Interviewer: The target is a flavin-nucleotide-binding protein from Rhodococcus.

Target sequence: MTDRGGTASIGAMSDRTRLTRKPERGTDDPAVLHRLLDEARIAHVGFVREGSPVVLPMAMGRDGDRLLLHGSTGAGMFLAARSGIEVSVAVTHLDGLVFARSAFDHSMNYRSAVLFGVATPVAPGEKEHALKVVTEHLIPGRWDEVRSPTPKELAATTVLEVPLTEVSVKVRAAGPGEDAGDGEDHSVWAGVVPLRTVADDPIPSPITGSSTALPRSVRAFL

Starting binder sequence: MDYNYDNADEIVAKMDEEDLVDLLVAEWMTLLELEKLRKERAEKGDSPERDRRIRELEALAAYLSALIIRYFARMVREGIELKYIQ

Predicted starting complex, target first:
């Protein structure tokens, strides 16, 4: 049966973090948020450009109580971000497909976070650390296997930070919902098909030496 | 130090992305030195020499930022894509 009661909006003090549909799926446990962010590699970053909504994918990394964002986003985003830009950031894991006995009750299992705040460039002295955090978030162990960035490369790199202060987390990890009449017809399959992302065999670049062994950072995905 | 902004649009009109990267390097190095000097002021108090150097670097950073901002604005107007900057 549905558990529609209970959880008030988890977006403390902010209307835009308040859950209005299915609020029982919300959580304010920081450990859930941190694990959700730590297990994701792509953030979808929303902002307003010239009066219109824009959403761009960016690489991400959690650094304590801030989310770091990095990626090739174009001149307009870089221009706006230099003075700080209001963003919403969505991070989503699709964990499963929920098969119900009625079309209406089909659903997904997921873990979703939406953050709100101002994205600003990290401090000049923090830039190398921030790039390392994002790099290690994407490919654990890789930073020490390659050369460090040059000063010119660091200067050409922008890493944005967003504080983890206005966050809404919603989770569904359940089976299908049912109406009373539906539960009496057991001939229709209902249940959950779990989903996961897996790595396939690595494909070396043409410029990789023919005798070069797979590094630890690649082996960790096997 | 007072920088002349009157020809900034002309300077930016002649730039390419490699020139933008050079401005970003100069700005970043300027901001790093400012961070260092401001930390020293907070720890050791005022010094006329340090205060003058801070003002000089603040003026330089502002000028570099103005050129960088104008170049990004030009890129937006002209639909130019960044190829190197991330």
């Amino acid at each position: 049966m549905t558990d529609r009661g209970g959880t008030a909006s988890i977006g403390a003090m902010s209307d835009r973090t308040r859950l209005t549909r299915k609020p029982e799926r919300g959580t304010d446990d920081p450990a859930v948020l941190h694990r959700l962010l730590d297990e994701a590699r792509i953030a979808h970053v929303g902002f307003v450009r010239e009066g219109s909504p824009v959403v761009l994918p960016m690489a991400m990394g959690r650094d304590g109580d801030r989310l770091l964002l990095h990626g090739s986003t174009g001149a307009g985003m870089f221009l706006a971000a230099r003075s700080g830009i209001e963003v919403s950031v969505a991070v989503t894991h699709l964990d499963g497909l929920v098969f119900a006995r009625s079309a209406f009750d089909h659903s997904m299992n997921y873990r979703s976070a939406v953050l709100f705040g101002v994205a600003t460039p990290v401090a000049p002295g923090e830039k190398e650390h921030a790039l390392k955090v994002v790099t290690e978030h994407l490919i654990p162990g890789r930073w020490d296997e390659v050369r460090s960035p040059t000063p010119k490369e660091l200067a050409a790199t922008t890493v944005l930070e967003v504080p983890l202060t206005e966050v809404s987390v919603k989770v569904r990890a359940a089976g299908p919902g049912e109406d009373a009449g539906d539960g009496e017809d057991h001939s229709v399959w209902a249940g959950v098909v779990p989903l996961r992302t897996v790595a396939d065999d690595p494909i070396p670049s043409p410029i990789t030496g023919s005798s070069t062994a797979l590094p630890r950072s690649v082996r960790a995905f096997l | 130090m007072d920088y002349n902004y009157d020809n900034a649009d002309e300077i930016v009109a002649k730039m390419d992305e490699e020139d933008l990267v050079d401005l970003l390097v100069a700005e970043w190095m300027t901001l790093l030195e400012l961070e260092k000097l401001r930390k020293e002021r907070a720890e050791k108090g005022d010094s006329p020499e340090r205060d003058r150097r801070i003002r000089e670097l603040e003026a330089l950073a502002a000028y570099l930022s103005a050129l960088i901002i104008r170049y990004f604005a030009r890129m937006v107007r002209e639909g130019i894509e960044l190829k190197y900057i991330q």

Designer: All structures and binding effects discussed here are computed predictions, not experimental measurements.

Interviewer: What does Ile69Asp do to the starting binder?

Designer: It is predicted to boost binding. In the binder's third helix, Ile69 rests against target Leu79. Aspartate keeps that contact and adds a salt bridge to target Arg82, and this pairing of opposite charges probably explains the gain. The variant becomes the reference, the design that further changes build on and are compared with.

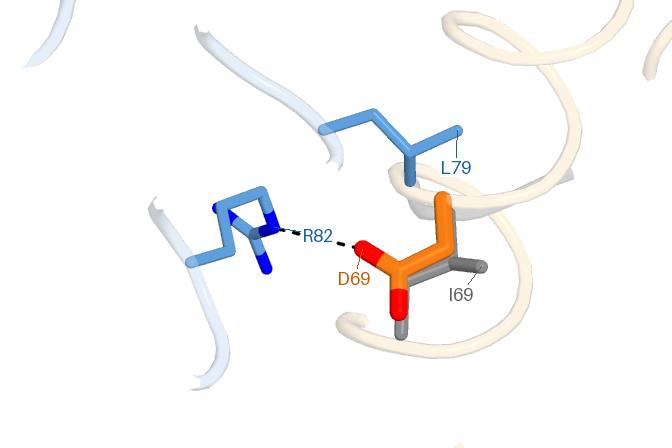
Ile69Asp, with the old side chain in gray, the new one in orange, and target Leu79 and Arg82 in blue. Each close-up shows one of several predicted models, with close polar atoms joined by dashes; only those that persist from model to model count as bonds in the text.

Interviewer: What about Leu24Gly, in the second helix?

Designer: Predicted affinity decreases sharply. Leu24 sits against target Ala155, which glycine hardly reaches, and binder Trp28 loses its contact there too. A new salt bridge from binder Asp22 to target Lys152 does not compensate. Glycine likely leaves a gap and may loosen the helix.

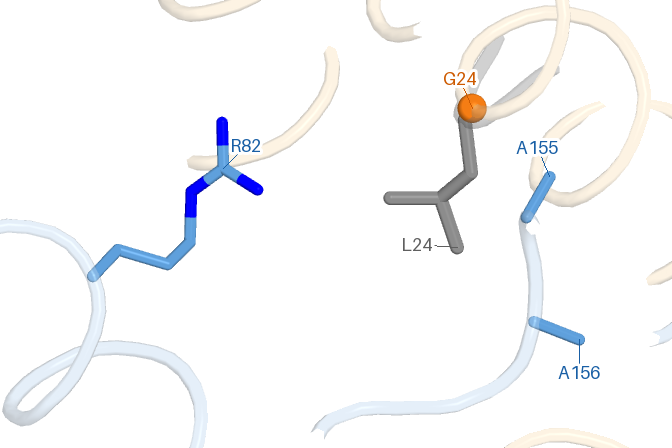
Leu24Gly with target Arg82, Ala155 and Ala156.

Interviewer: And Leu24Pro + Ser65Gln?

Designer: That variant is strongly disfavored by the calculation. In the reference, Leu24 meets target Ala155 and Ser65 hydrogen-bonds to target Arg82. The variant cannot be placed reliably on the target, so its contacts are unknown. Proline may disrupt the second helix, but its effect cannot be separated from glutamine's.

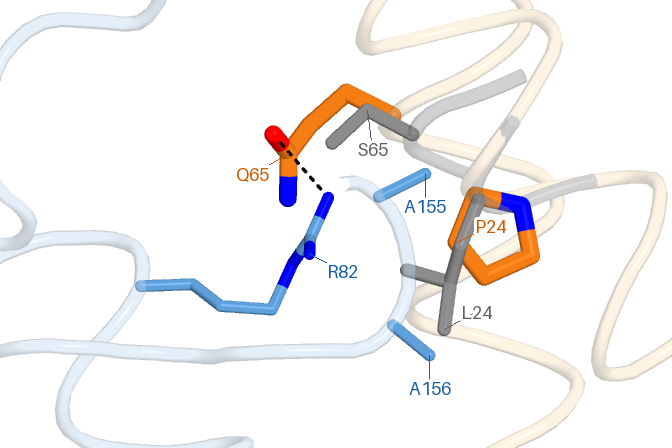
Leu24Pro + Ser65Gln with target Arg82, Ala155 and Ala156.

Interviewer: How does Ser65Ala + Ile85Val fare?

Designer: It is a better predicted binder, and both changes join the reference. Ala65, in the third helix, gives up the hydrogen bond to target Arg82. In the binder's terminal loop, Val85 keeps target Ala156 but loses Phe78, while binder Leu82 picks up target Gly74. These contacts do not readily explain the gain. Alanine's preference for helices might help, though neither change appears alone.

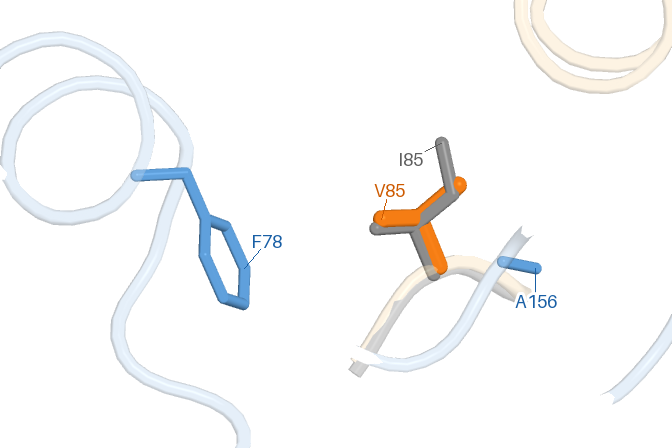
Ile85Val with target Phe78 and Ala156.

Interviewer: What happens with Val21Ile + Leu32Arg?

Designer: Together they are predicted to diminish binding. Both lie in the second helix. Ile21 meets target Lys152 as valine does, while Arg32 retains target Pro124 and also reaches Gly125. With no contact lost, the cause is unclear, although a charged side chain may suit the nonpolar proline ring less well.

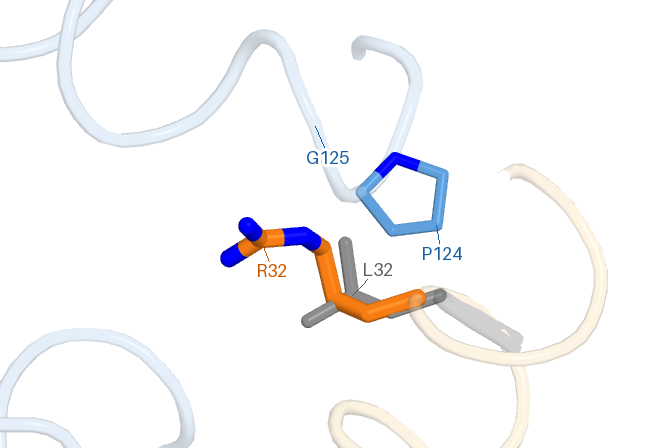
Leu32Arg beside target Pro124 and Gly125.

Interviewer: And Val21His by itself?

Designer: Predicted affinity decreases. Histidine preserves valine's contact with target Lys152, hydrogen-bonds to that residue's backbone and reaches target Ala156. However, binder Tyr84 loses Ala156, suggesting that the ring competes with the binder's own loop for space.

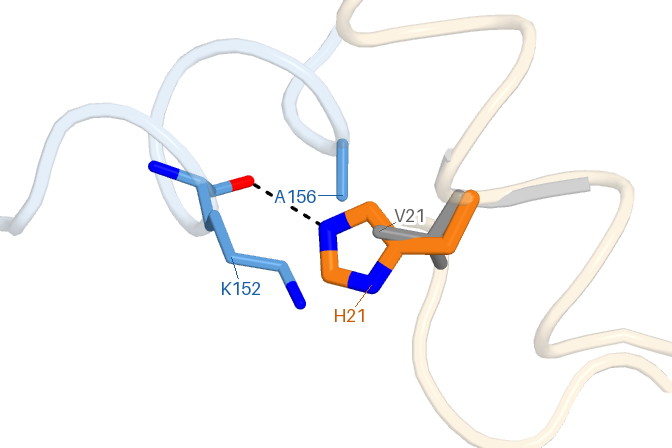
Val21His with target Lys152 and Ala156.

Interviewer: What is the result for Leu31Phe + Tyr84Phe?

Designer: The calculation disfavors it. In the second helix, Phe31 lies against target Pro124 just as leucine does. In the loop, Phe84 keeps target Ala156 and adds Glu153. Extra bulk at 31 or the missing hydroxyl at 84 could be responsible, but the contacts do not settle it.

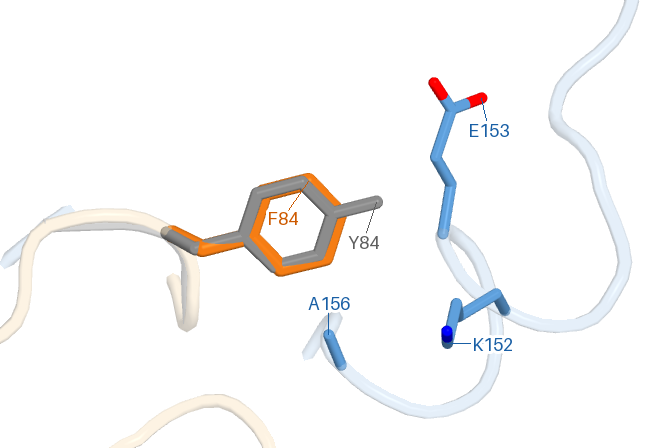
Tyr84Phe with target Lys152, Glu153 and Ala156.

Interviewer: How about Val21Trp?

Designer: It is a poorer predicted binder. Like histidine, tryptophan keeps target Lys152, bonds to its backbone and extends to target Ala156, while binder Tyr84 again loses that alanine. Two different rings giving the same pattern strengthens the case for crowding, and shows that an extra hydrogen bond need not pay off.

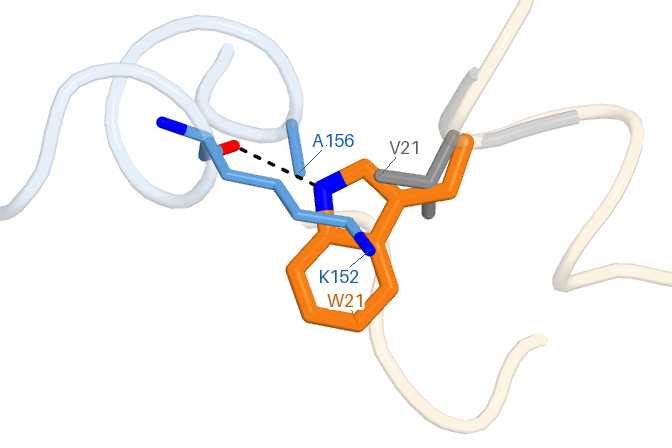
Val21Trp with target Lys152 and Ala156.

Interviewer: What does Glu27Leu + Met29Asp do?

Designer: It is predicted to diminish binding greatly. Both positions, in the second helix, lose steady contact: Glu27's salt bridge to target Arg82 disappears, as does Met29's light touch on target Pro151. Binder Ile68 and Phe72 also part from Arg82, and binder Glu35 no longer rests on target Pro124. The bridge may hold the arginine in place for its other partners, though Asp29 could share the blame.

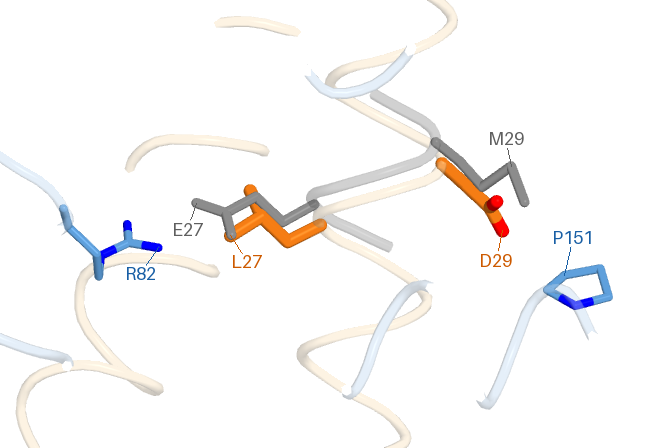
Glu27Leu + Met29Asp with target Arg82 and Pro151.

Interviewer: And Leu24Arg + Met29Leu?

Designer: Predicted affinity decreases steeply. Where Leu24 meets target Ala155, arginine reaches target Phe78 and hydrogen-bonds to Thr158 and the Ala156 backbone. It also brings positive charge close to target Lys127. Leu29 makes no lasting contact, binder Ile68 and Phe72 lose target Arg82, and binder Leu82 loses Phe78. Repulsion and disturbed packing plausibly outweigh the new bonds.

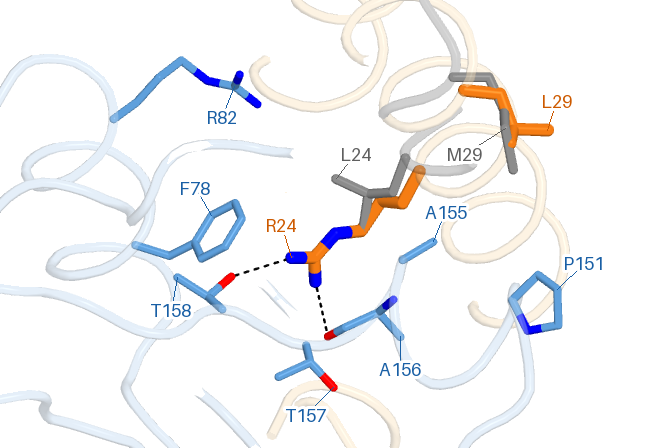
Leu24Arg + Met29Leu with target Phe78, Pro151, Ala155, Ala156 and Thr158.

Interviewer: Where does Glu18Trp + Glu35Gln stand?

Designer: It is a much poorer predicted binder. Along the second helix, Glu18 only grazes target Lys152, and tryptophan finds no stable partner. Glu35 leans on target Pro124 and hydrogen-bonds to the Gly125 backbone, whereas glutamine merely brushes Gly125. A carboxylate suits the exposed backbone NH groups at the start of a helix, so losing it may matter, but this pair cannot prove that.

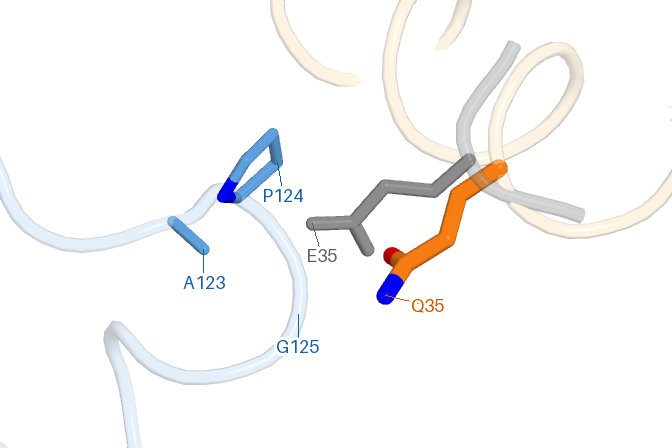
Glu35Gln with target Ala123, Pro124 and Gly125.

Interviewer: What about Leu32Glu + Phe72Met?

Designer: The calculation strongly disfavors it. Glu32 still touches target Pro124, but puts a charge beside a nonpolar ring. In the third helix, Phe72 spans target Ala75, Phe78, Leu79 and Arg82, and methionine keeps all but the arginine. The binder's loop contacts also shift, with Leu82 trading target Gly74 and Phe78 for Ala75. Either change could weaken the hydrophobic fit.

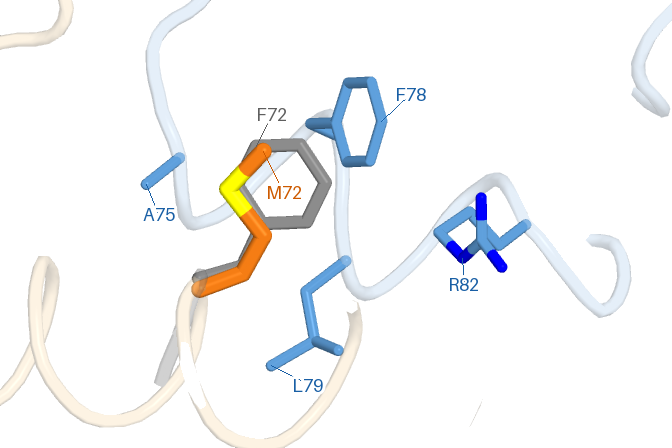
Phe72Met with target Ala75, Phe78, Leu79 and Arg82.

Interviewer: And Trp28Tyr + Phe72Tyr?

Designer: Predicted affinity increases, making this the new reference. In the second helix, Tyr28 preserves tryptophan's hydrogen bond to the target's Pro124 backbone and its packing against Pro124, Leu154 and Ala155, while exchanging Pro151 for Lys127. Tyr72 keeps all of phenylalanine's partners. Binder Leu82 gains target Ala75, and binder Val85 gains target Phe78. The two aromatic rings may let the interface settle more snugly, though neither can take the credit alone.

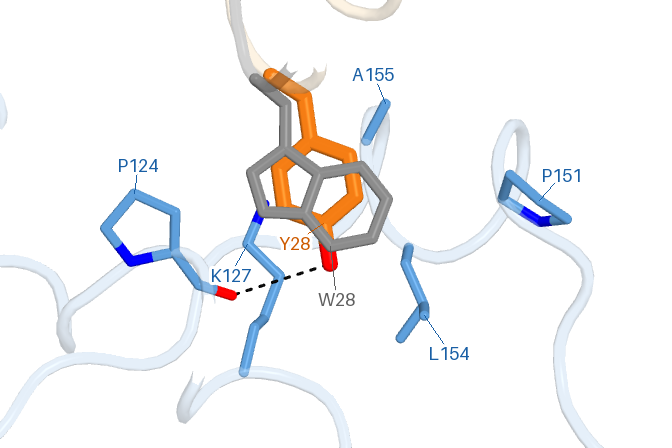
Trp28Tyr with target Pro124, Lys127, Pro151, Leu154 and Ala155.

Interviewer: How does Tyr28Leu + Glu35Asp compare?

Designer: It is predicted to diminish binding. Leu28 retains packing against target Pro124, Leu154 and Ala155, but loses Lys127 and has no hydroxyl to bond with the Pro124 backbone. The shorter Asp35 loses the bond to target Gly125 and scarcely reaches Pro124. The missing hydrogen bonds are a likely cause.

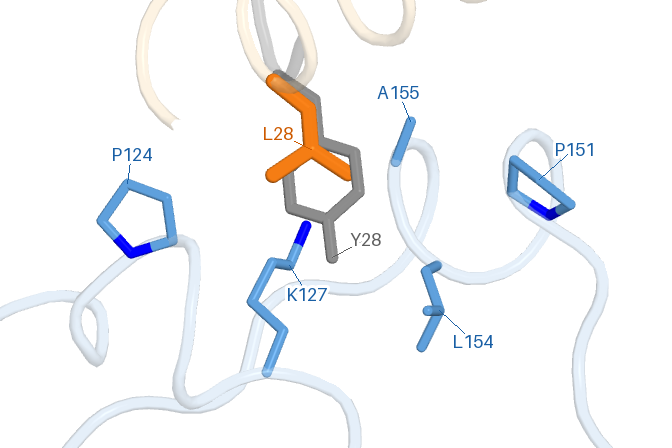
Tyr28Leu with target Pro124, Lys127, Leu154 and Ala155.

Interviewer: What does Gln86Tyr do at the binder's C-terminus?

Designer: Predicted affinity decreases. The backbone hydrogen bonds to target Ala156 and Thr158 survive, but glutamine's contact with target His70 goes. Binder Tyr84 and Val85 both lose Ala156, and binder Leu82 loses target Gly74, so the larger ring seems to unsettle the loop.

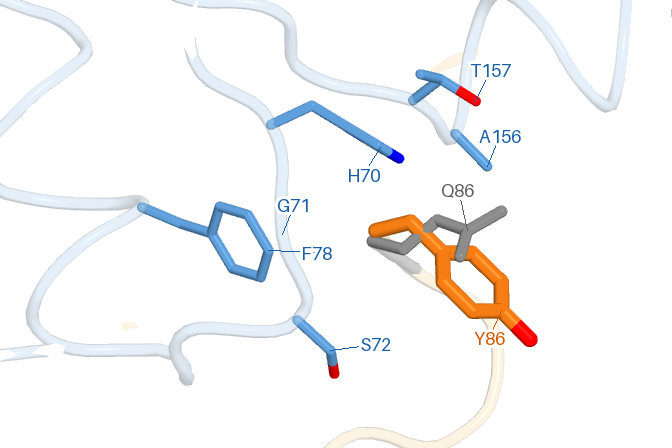
Gln86Tyr with target His70, Ser72, Phe78 and Ala156.

Interviewer: And Leu32Trp + Gln86Tyr?

Designer: That is a far poorer predicted binder. Tyr86 again loses target His70. Trp32 keeps leucine's contact with target Pro124 and adds Gly125, while binder Glu35 stops resting against Pro124. Since Gln86Tyr alone costs less, tryptophan appears to add its own penalty here, perhaps by crowding Glu35.

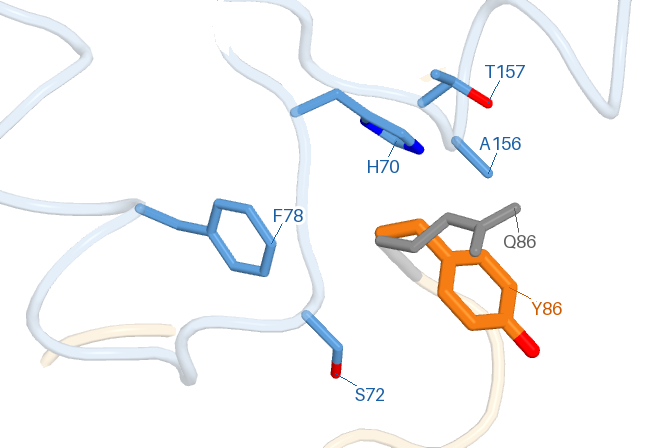
Gln86Tyr in the paired variant, with target His70, Phe78, Ala156 and Thr157.

Interviewer: What happens with Glu27Asp + Tyr72Trp?

Designer: The pair is disfavored by the calculation. Asp27 keeps the charge but loses the salt bridge to target Arg82, presumably for lack of reach. Trp72 only skims target Ala75 and Leu79, giving up Phe78 and Arg82. Binder Asp69 and Val76 also lose target Leu79 and Ala75 respectively, as though the ring were too large to seat.

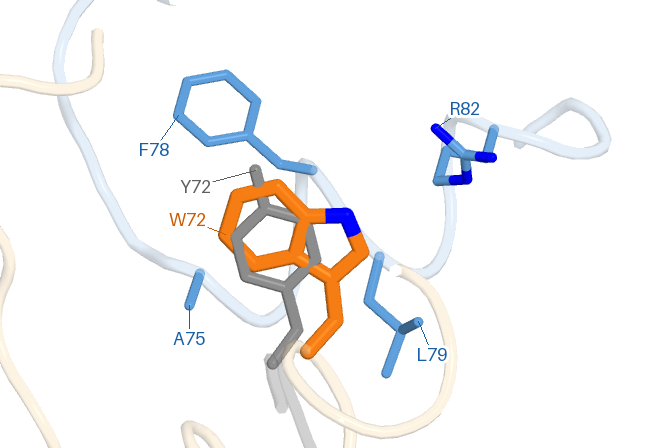
Tyr72Trp with target Ala75, Phe78, Leu79 and Arg82.

Interviewer: How about Val76Ile + Gln86His?

Designer: Predicted affinity decreases. In the third helix, Ile76 keeps target Ala75 and adds Gly76. His86 retains the backbone bonds and target His70, and adds Ser72. Binder Leu82 loses Ala75, possibly crowded by isoleucine, but the contacts offer no clear explanation.

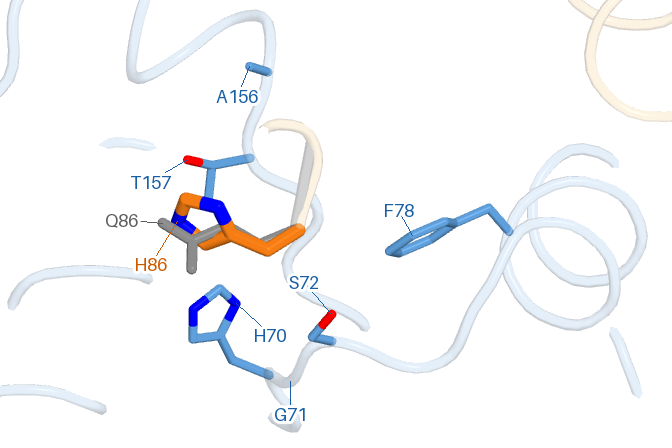
Gln86His with target His70, Ser72, Phe78 and Ala156.

Interviewer: Which design comes out best overall?

Designer: The one carrying Trp28Tyr + Ser65Ala + Ile69Asp + Phe72Tyr + Ile85Val. It is a far better predicted binder than the start, and its interface is modelled with confidence.

Final sequence: MDYNYDNADEIVAKMDEEDLVDLLVAEYMTLLELEKLRKERAEKGDSPERDRRIRELEALAAYLAALIDRYYARMVREGIELKYVQ

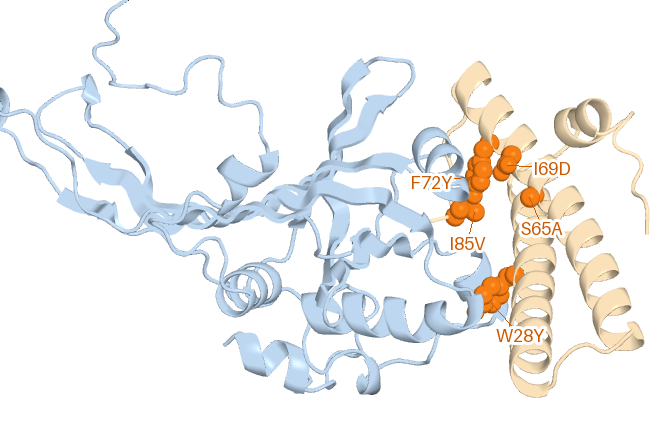
The final complex, with the target in pale blue, the binder in pale orange, and side chains that differ from the start as orange spheres.

Interviewer: So what does this target want from a binder?

Designer: The predictions favor acidic side chains that reach target Arg82, supplied by binder Glu27 and Asp69. Beside them, binder Tyr72 lays a medium-sized aromatic ring across target Ala75, Phe78 and Leu79. Around target Pro124 and Gly125, they favor an aromatic hydrogen-bond donor at binder position 28, leucines at 31 and 32, and glutamate at 35. Much of this rests on paired changes, so the individual preferences are tentative.

Near target Lys152 and Ala155, the favored binder residues are a compact valine at 21 and a nonpolar leucine at 24. The binder's loop completes the interface, with Leu82, Tyr84 and Val85 covering the area around target Phe78 and Ala156, and Gln86 pairing backbone to backbone with target Ala156 and Thr158.

The predictions argue against large rings at binder positions 21, 32 and 86, against helix breakers or positive charge at 24, and against shortening or neutralizing the glutamates at 27 and 35. They also suggest caution with any new contact that displaces a neighbor's.